# Minibinder changes against a BadM/Rrf2 family regulator

The target was a BadM/Rrf2 family transcriptional regulator from Leptolyngbya boryana.

Target sequence: MLASYHTQTFSRKKLLELLTPLSSILKVTMKQSSNSLSVPAKIEYALLALLELASQFDKATPLRIHDIAGRQPIPERYLEQIFNLLRRGGLVQGLRGAKGGYTLTREPRSITIAEIVTLITGEPIENRSSVNLERELLSEVWKQAQTASHEALQRCTLEDLVQRCAARKQKSSMFYI

Starting binder: DAEDKILEAAEKHVKRLTKMVKKEQKIYSRRMNRANKKGSFDLMDKAKKRFQSKIQKIYKMFQKMAKYFMKALEALQQ

Computed backbone of the complex, before any changes:
Amino acid sequence: MLASYHTQTFSRKKLLELLTPLSSILKVTMKQSSNSLSVPAKIEYALLALLELASQFDKATPLRIHDIAGRQPIPERYLEQIFNLLRRGGLVQGLRGAKGGYTLTREPRSITIAEIVTLITGEPIENRSSVNLERELLSEVWKQAQTASHEALQRCTLEDLVQRCAARKQKSSMFYI
Amino acid sequence: DAEDKILEAAEKHVKRLTKMVKKEQKIYSRRMNRANKKGSFDLMDKAKKRFQSKIQKIYKMFQKMAKYFMKALEALQQ
């Protein structure tokens, strides 16, 4: 009995040692790449860029695309496209000159995440015709989900995100002391 | 002896799945580099979705393999 117990424990331990490295890689990789609602890269990058502007809003310090790319791992080519949309949509304004860059046009507390998402996605190119009843029904179901998602995003502001980020950084600092 | 064969088979499968993960990581890196060079959000999103799908499939294979080998050890140690 004791010898059987020790043999069983040794074999299970050895199997777990074989499995653990791959299990860790897969779990980390899946957490980094998965969520229940996939966030398109364009929306993600726009939100990250706007967070950098919002964090500096009280200082009224313009940020250039180059500065934002240094703070977030976003290639400048993508930021150029995003800031064209943000400027045309009135969420940011450009300042010229050596001290130029971009600033928000409104306080972060007045800017909802829903507003940002709508601006970045634009009006979708609608299907030109829906002659199929089943497609029309599926479209109605998906619209209900989109409406619920939009309403949830309307309850969150850019200021809310800035404050949540600041709170998490404060927690991380306390662990290093 | 029979436990050793189970552990050897498990090690073989772990090595195979690890190679599959490394292959998919390399493909993902290459596709992301292409998307970045073109400045294409569509290519970036497609690369991310492909990678997520492939890794999820490998994870399911890993779970089945792990469950199979744990049960095989249990059966031998009754």

All structures and binding changes here were computed from predicted interfaces, not measured.

## 1. K19R, Q52S, Y59N, Q77N

Carrying these four changes, the binder was predicted to bind much like the starting sequence, which remained the working design. In helix 2, the shorter S52 lost glutamine's hydrogen bond to the target's S33 backbone. N59 still met target L26 and M30, and N77 still met target Q8. Position 19, in helix 1, had no lasting contact either way.

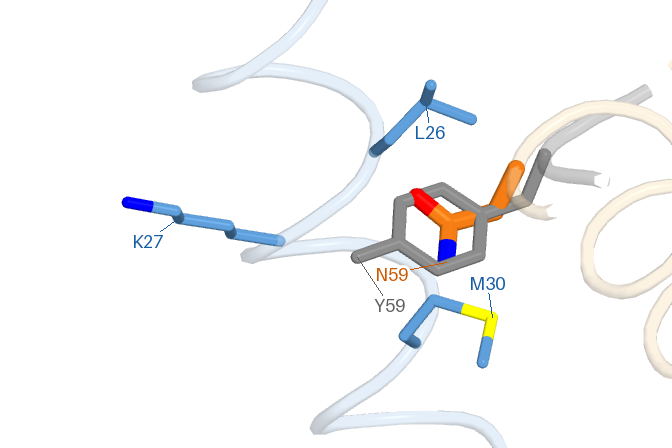
Y59N beside target L26, K27 and M30, with the old side chain gray, the new one orange and target residues blue. The close-ups each come from a single predicted structure, whose polar contacts are dashed; the text counts only contacts that most of the models share.

## 2. N36A, M44L, Q52A

The short version for this mutant: better predicted binding, so it became the working design. Late in helix 1, A36 gave up a side-chain hydrogen bond to target Y78, kept the backbone one and reached target P75. L44 took over methionine's place against target A41, Y45 and Y78, while A52 touched only target S33. Compact nonpolar side chains may have suited these surfaces, but no change was tested alone.

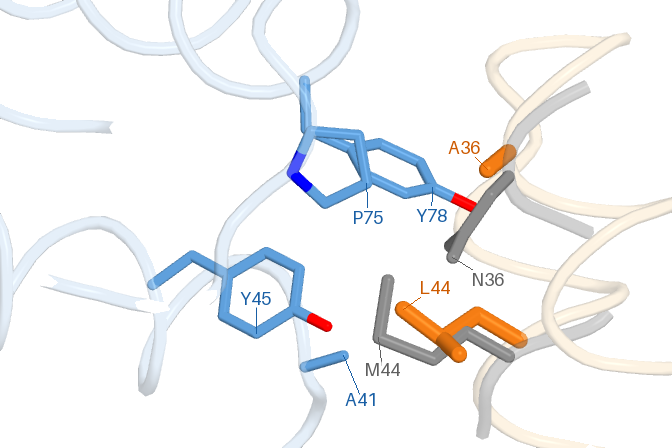
N36A and M44L with target A41, Y45, P75 and Y78.

## 3. K37E

The K37E mutant's predicted affinity was maintained, and the change was not kept. Binder position 37 hydrogen-bonded to target R77 through its backbone before and after, which may explain why reversing the charge mattered little.

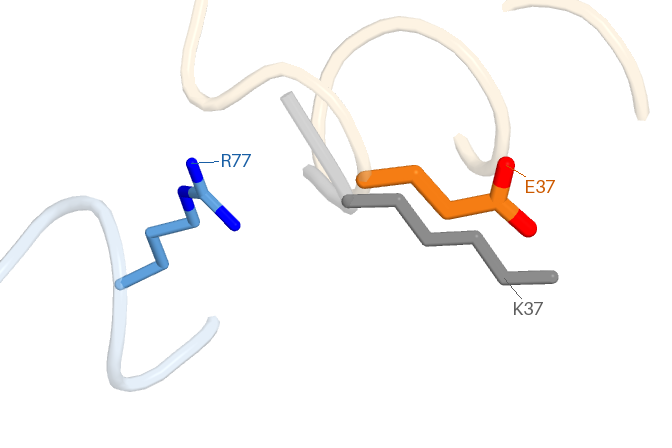
K37E beside target R77.

## 4. F62L

Summary for F62L: predicted to be neutral, and not adopted. Midway along helix 2, leucine lost the ring's reach to target L19 but still covered target L22, S23 and L26. A smaller hydrophobic side chain apparently sufficed here.

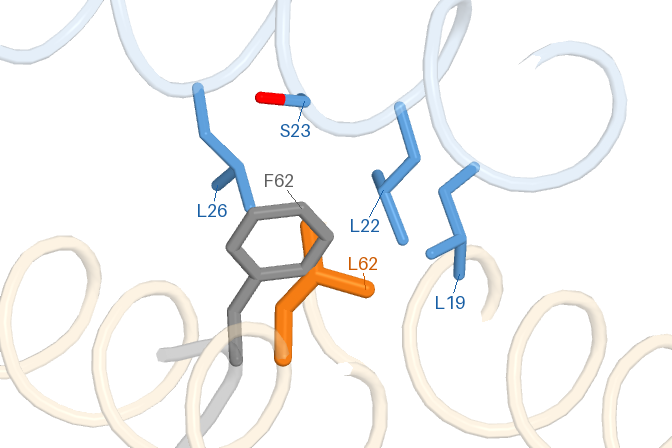
F62L with target L19, L22, S23 and L26.

## 5. A35M, F41L, A66V, L73A

With these changes, the modelled interaction was severely undermined, and the mutant was dropped. It could not be placed reliably on the target, so its contacts were unknown. Previously, the binder's F41 had nestled among target A41, K42, Y45, Y78, Q81 and I82, and its A35 backbone had bonded to target Y78. Binder A66 and L73 had rested against target L19 and L15, respectively. The blame could not be assigned to one change.

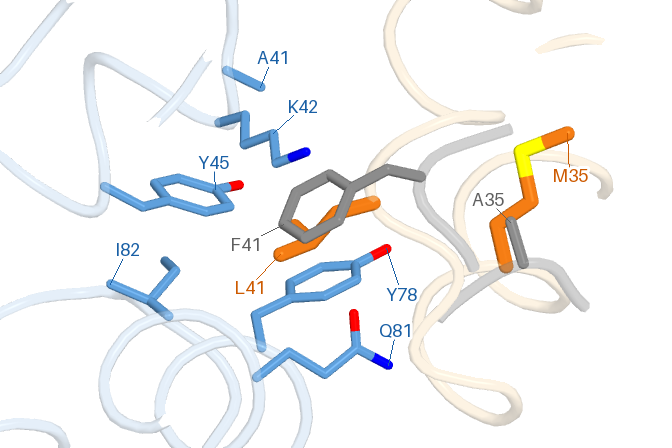
F41L and A35M with target A41, K42, Y45, Y78, Q81 and I82.

## 6. K48R

Carrying K48R, the binder was expected to be stronger, and this became the working design. In helix 2, arginine preserved lysine's salt bridge to target E44 and added contact with target S36 and A41. Its longer reach and broad guanidinium group plausibly let it pair with the acid while covering more surface.

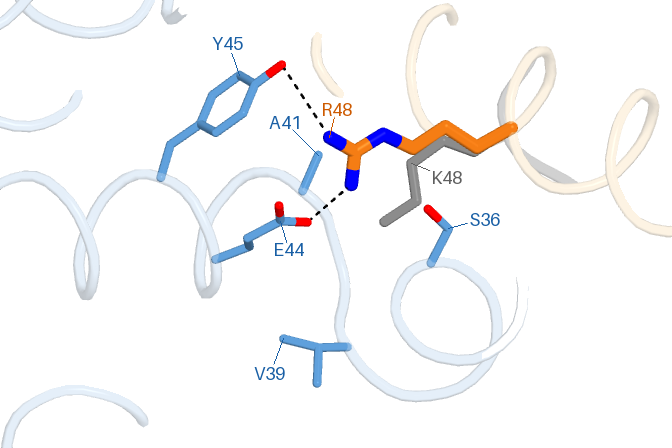
K48R with target S36, V39, A41, E44 and Y45.

## 7. F41Q, R48K, F62H

The short version for this trio: far worse modelled binding, so it was discarded. The binder shifted, Q41 and K48 held no stable contacts, and the backbone bonds from binder A35 and A36 to target Y78 disappeared. H62 gained hydrogen bonds to target S23 and the L19 backbone, which apparently could not offset the losses.

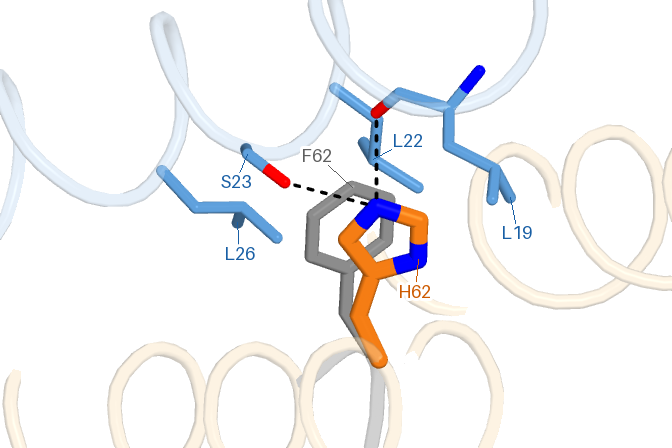
F62H with target L19, L22, S23 and L26, the old binder laid onto the new pose.

## 8. K26R

The K26R mutant's computed affinity was essentially unchanged, and the working design stood. Neither side chain at this helix 1 position engaged the target consistently.

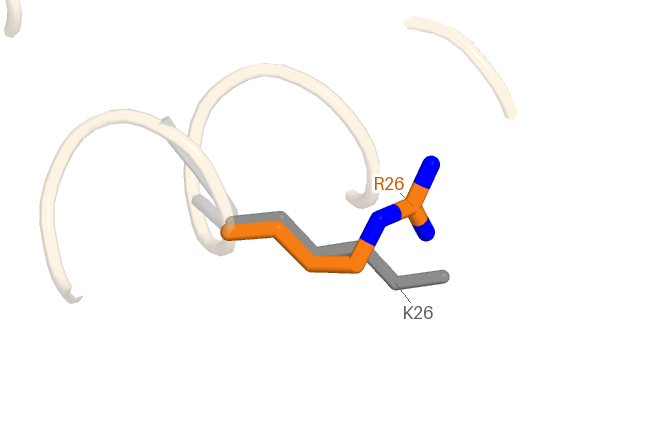
K26R, with no target residue near enough to be drawn.

## 9. T18D, A36M, F41M, M70Y

Summary for these four changes: a large predicted setback, so none was kept. M36 and M41 touched the same target residues as their predecessors, Y70 added target L19, and D18 only grazed target L22, as threonine had. Binder S40 lost its backbone bond to target Y78, and R48 lost contact with target A41. Flexible methionine may have replaced the ring at 41 poorly, but the contacts did not clearly explain so large a drop.

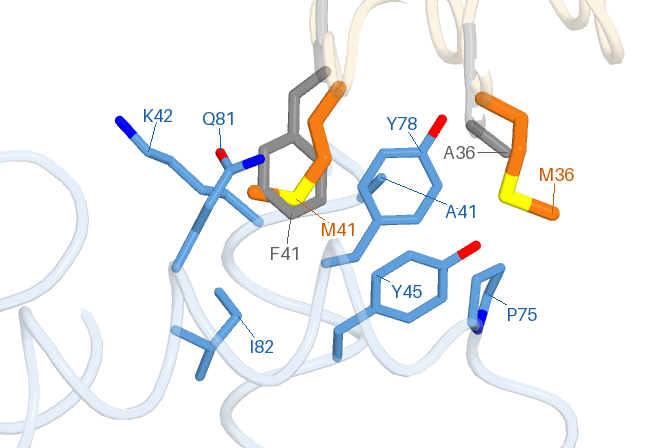
F41M and A36M with target A41, K42, Y45, P75, Y78, Q81 and I82.

## 10. K38E

With K38E, the predicted interaction was undisturbed, and the change was set aside. At the end of helix 1, both side chains merely brushed target R77, so the opposite charge produced no salt bridge.

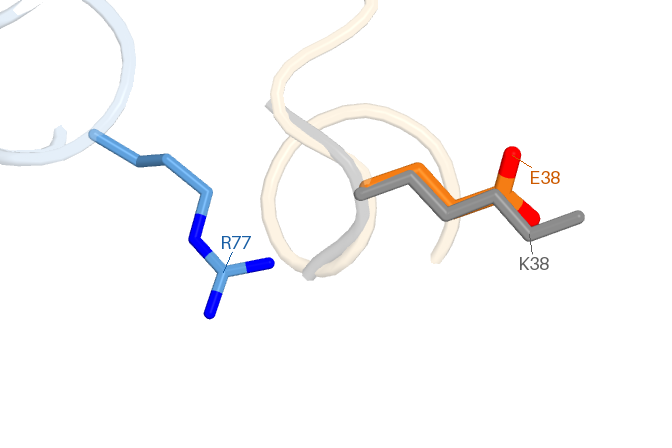
K38E beside target R77.

## 11. M32K, K38E, K49M, Y59N

Carrying these changes, the binder was predicted to bind more tightly, and all four entered the working design. Position 32 stayed clear of the target, E38 skimmed target R77, and N59 retained tyrosine's contacts with target L26 and M30. M49 lay against target L37, a leucine that may have preferred it to a charged lysine. Binder E74 also regained its salt bridge with target R12. K38E alone had been neutral, but the source of the gain remained unresolved.

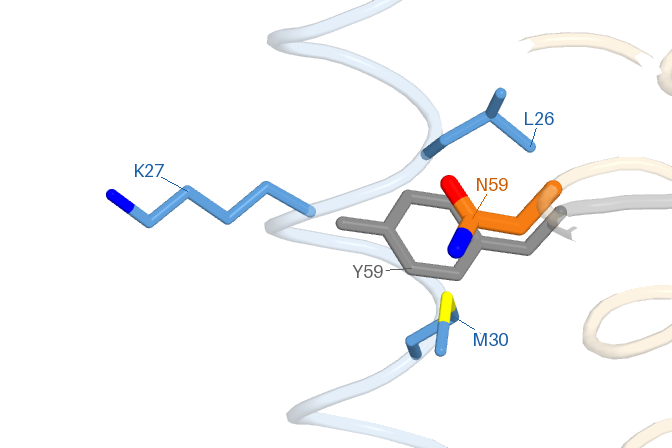
Y59N beside target L26, K27 and M30.

## 12. F41G

The short version for F41G: binding was predicted to be much weaker, and the change was rejected. Removing the ring at the start of helix 2 erased its contacts with target A41, K42, Y45, Y78 and I82. Glycine made a backbone bond to target Y78, but those from binder A35 and A36 to Y78, and from G39 to target Q81, vanished. The ring seemed to hold the whole turn in place.

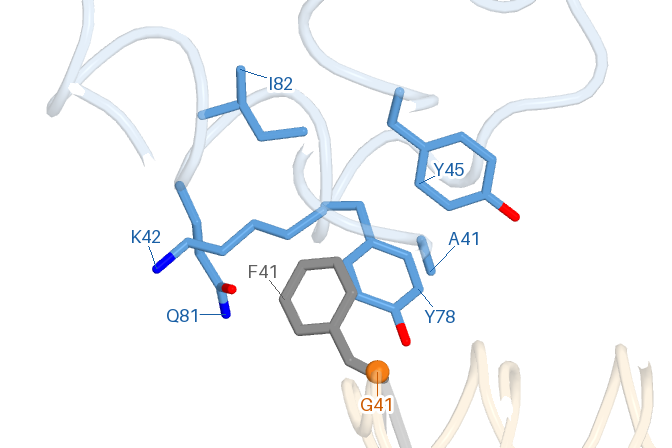
F41G with target A41, K42, Y45, Y78, Q81 and I82.

## 13. L7F

The L7F mutant's predicted affinity held steady, and leucine stayed. Early in helix 1, both side chains lay against target S11, K14 and L15, so the extra bulk found no new partner.

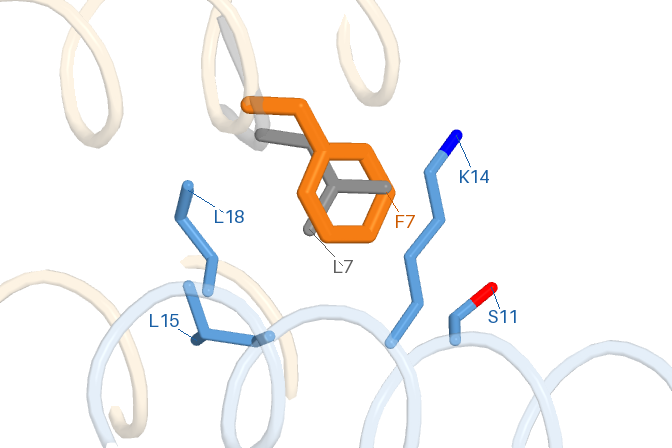
L7F with target S11, K14, L15 and L18.

## 14. E11Q, A35E, I55Q, Q77E

Summary for this mutant: a predicted setback, and it was not kept. Q11 still met target L18, and E35 retained the backbone bond to target Y78. Q55 added a hydrogen bond to target T29 and E77 a salt bridge to target R12, while binder N59 lost target L26. Replacing hydrophobic I55 may have cost more than the polar gains repaid, though that change was not isolated.

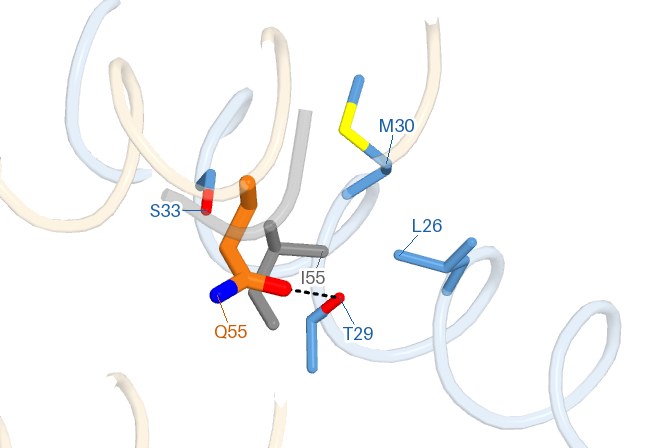
I55Q with target L26, T29, M30 and S33.

## 15. F41I

Due to F41I, the modelled interaction was badly weakened, and the working design stood. Isoleucine still touched target A41, K42, Y78 and I82 but missed Y45. Binder A36 also lost target P75, and S40 its backbone bond to target Y78. Hydrophobicity alone seemed insufficient, as a branched side chain probably could not fill the space of a flat ring.

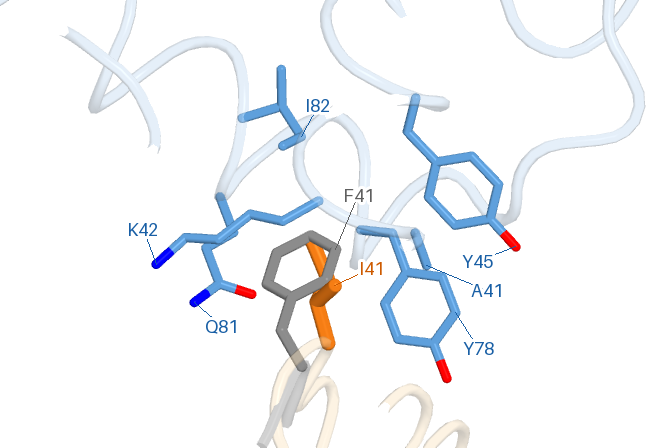
F41I with target A41, K42, Y45, Y78, Q81 and I82.

## What the predictions favored

The best design was mutant 11, predicted to bind far better than the start. It carried M32K, N36A, K38E, M44L, K48R, K49M, Q52A and Y59N.

Final binder: DAEDKILEAAEKHVKRLTKMVKKEQKIYSRRKNRAAKEGSFDLLDKARMRFASKIQKINKMFQKMAKYFMKALEALQQ

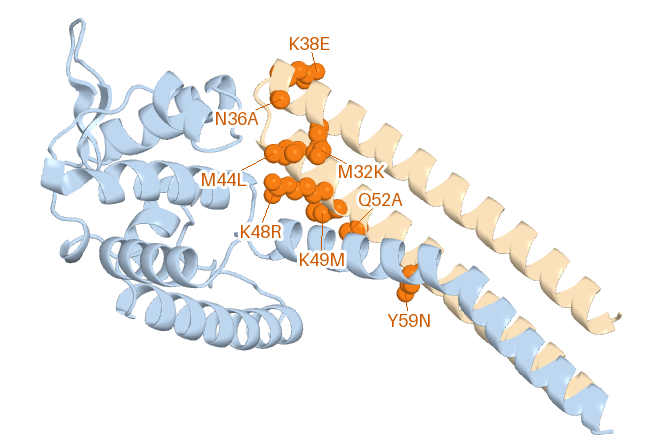
The final complex, with the target pale blue, the binder pale orange and side chains that differ from the start as orange spheres.

Above all, the predictions favored phenylalanine at binder position 41, against target Y45, Y78 and I82, beside a turn whose backbone bonded to target Y78 and Q81. Arginine was preferred to lysine at 48, facing target E44. Nonpolar A36, L44, M49 and A52 were favored only as parts of combined changes.

Farther along, binder L7, F62, A66, F69, M70 and L73 covered the target's leucine-rich helix, with leucine or phenylalanine tolerated at 7 and 62. Charge reversal at binder 37 or 38 made little difference.

The main thing to avoid was replacing F41, since every mutant that did so fared far worse in the predictions. Extra polar contacts from binder 55, 62 or 77 did not rescue the mutants that carried them.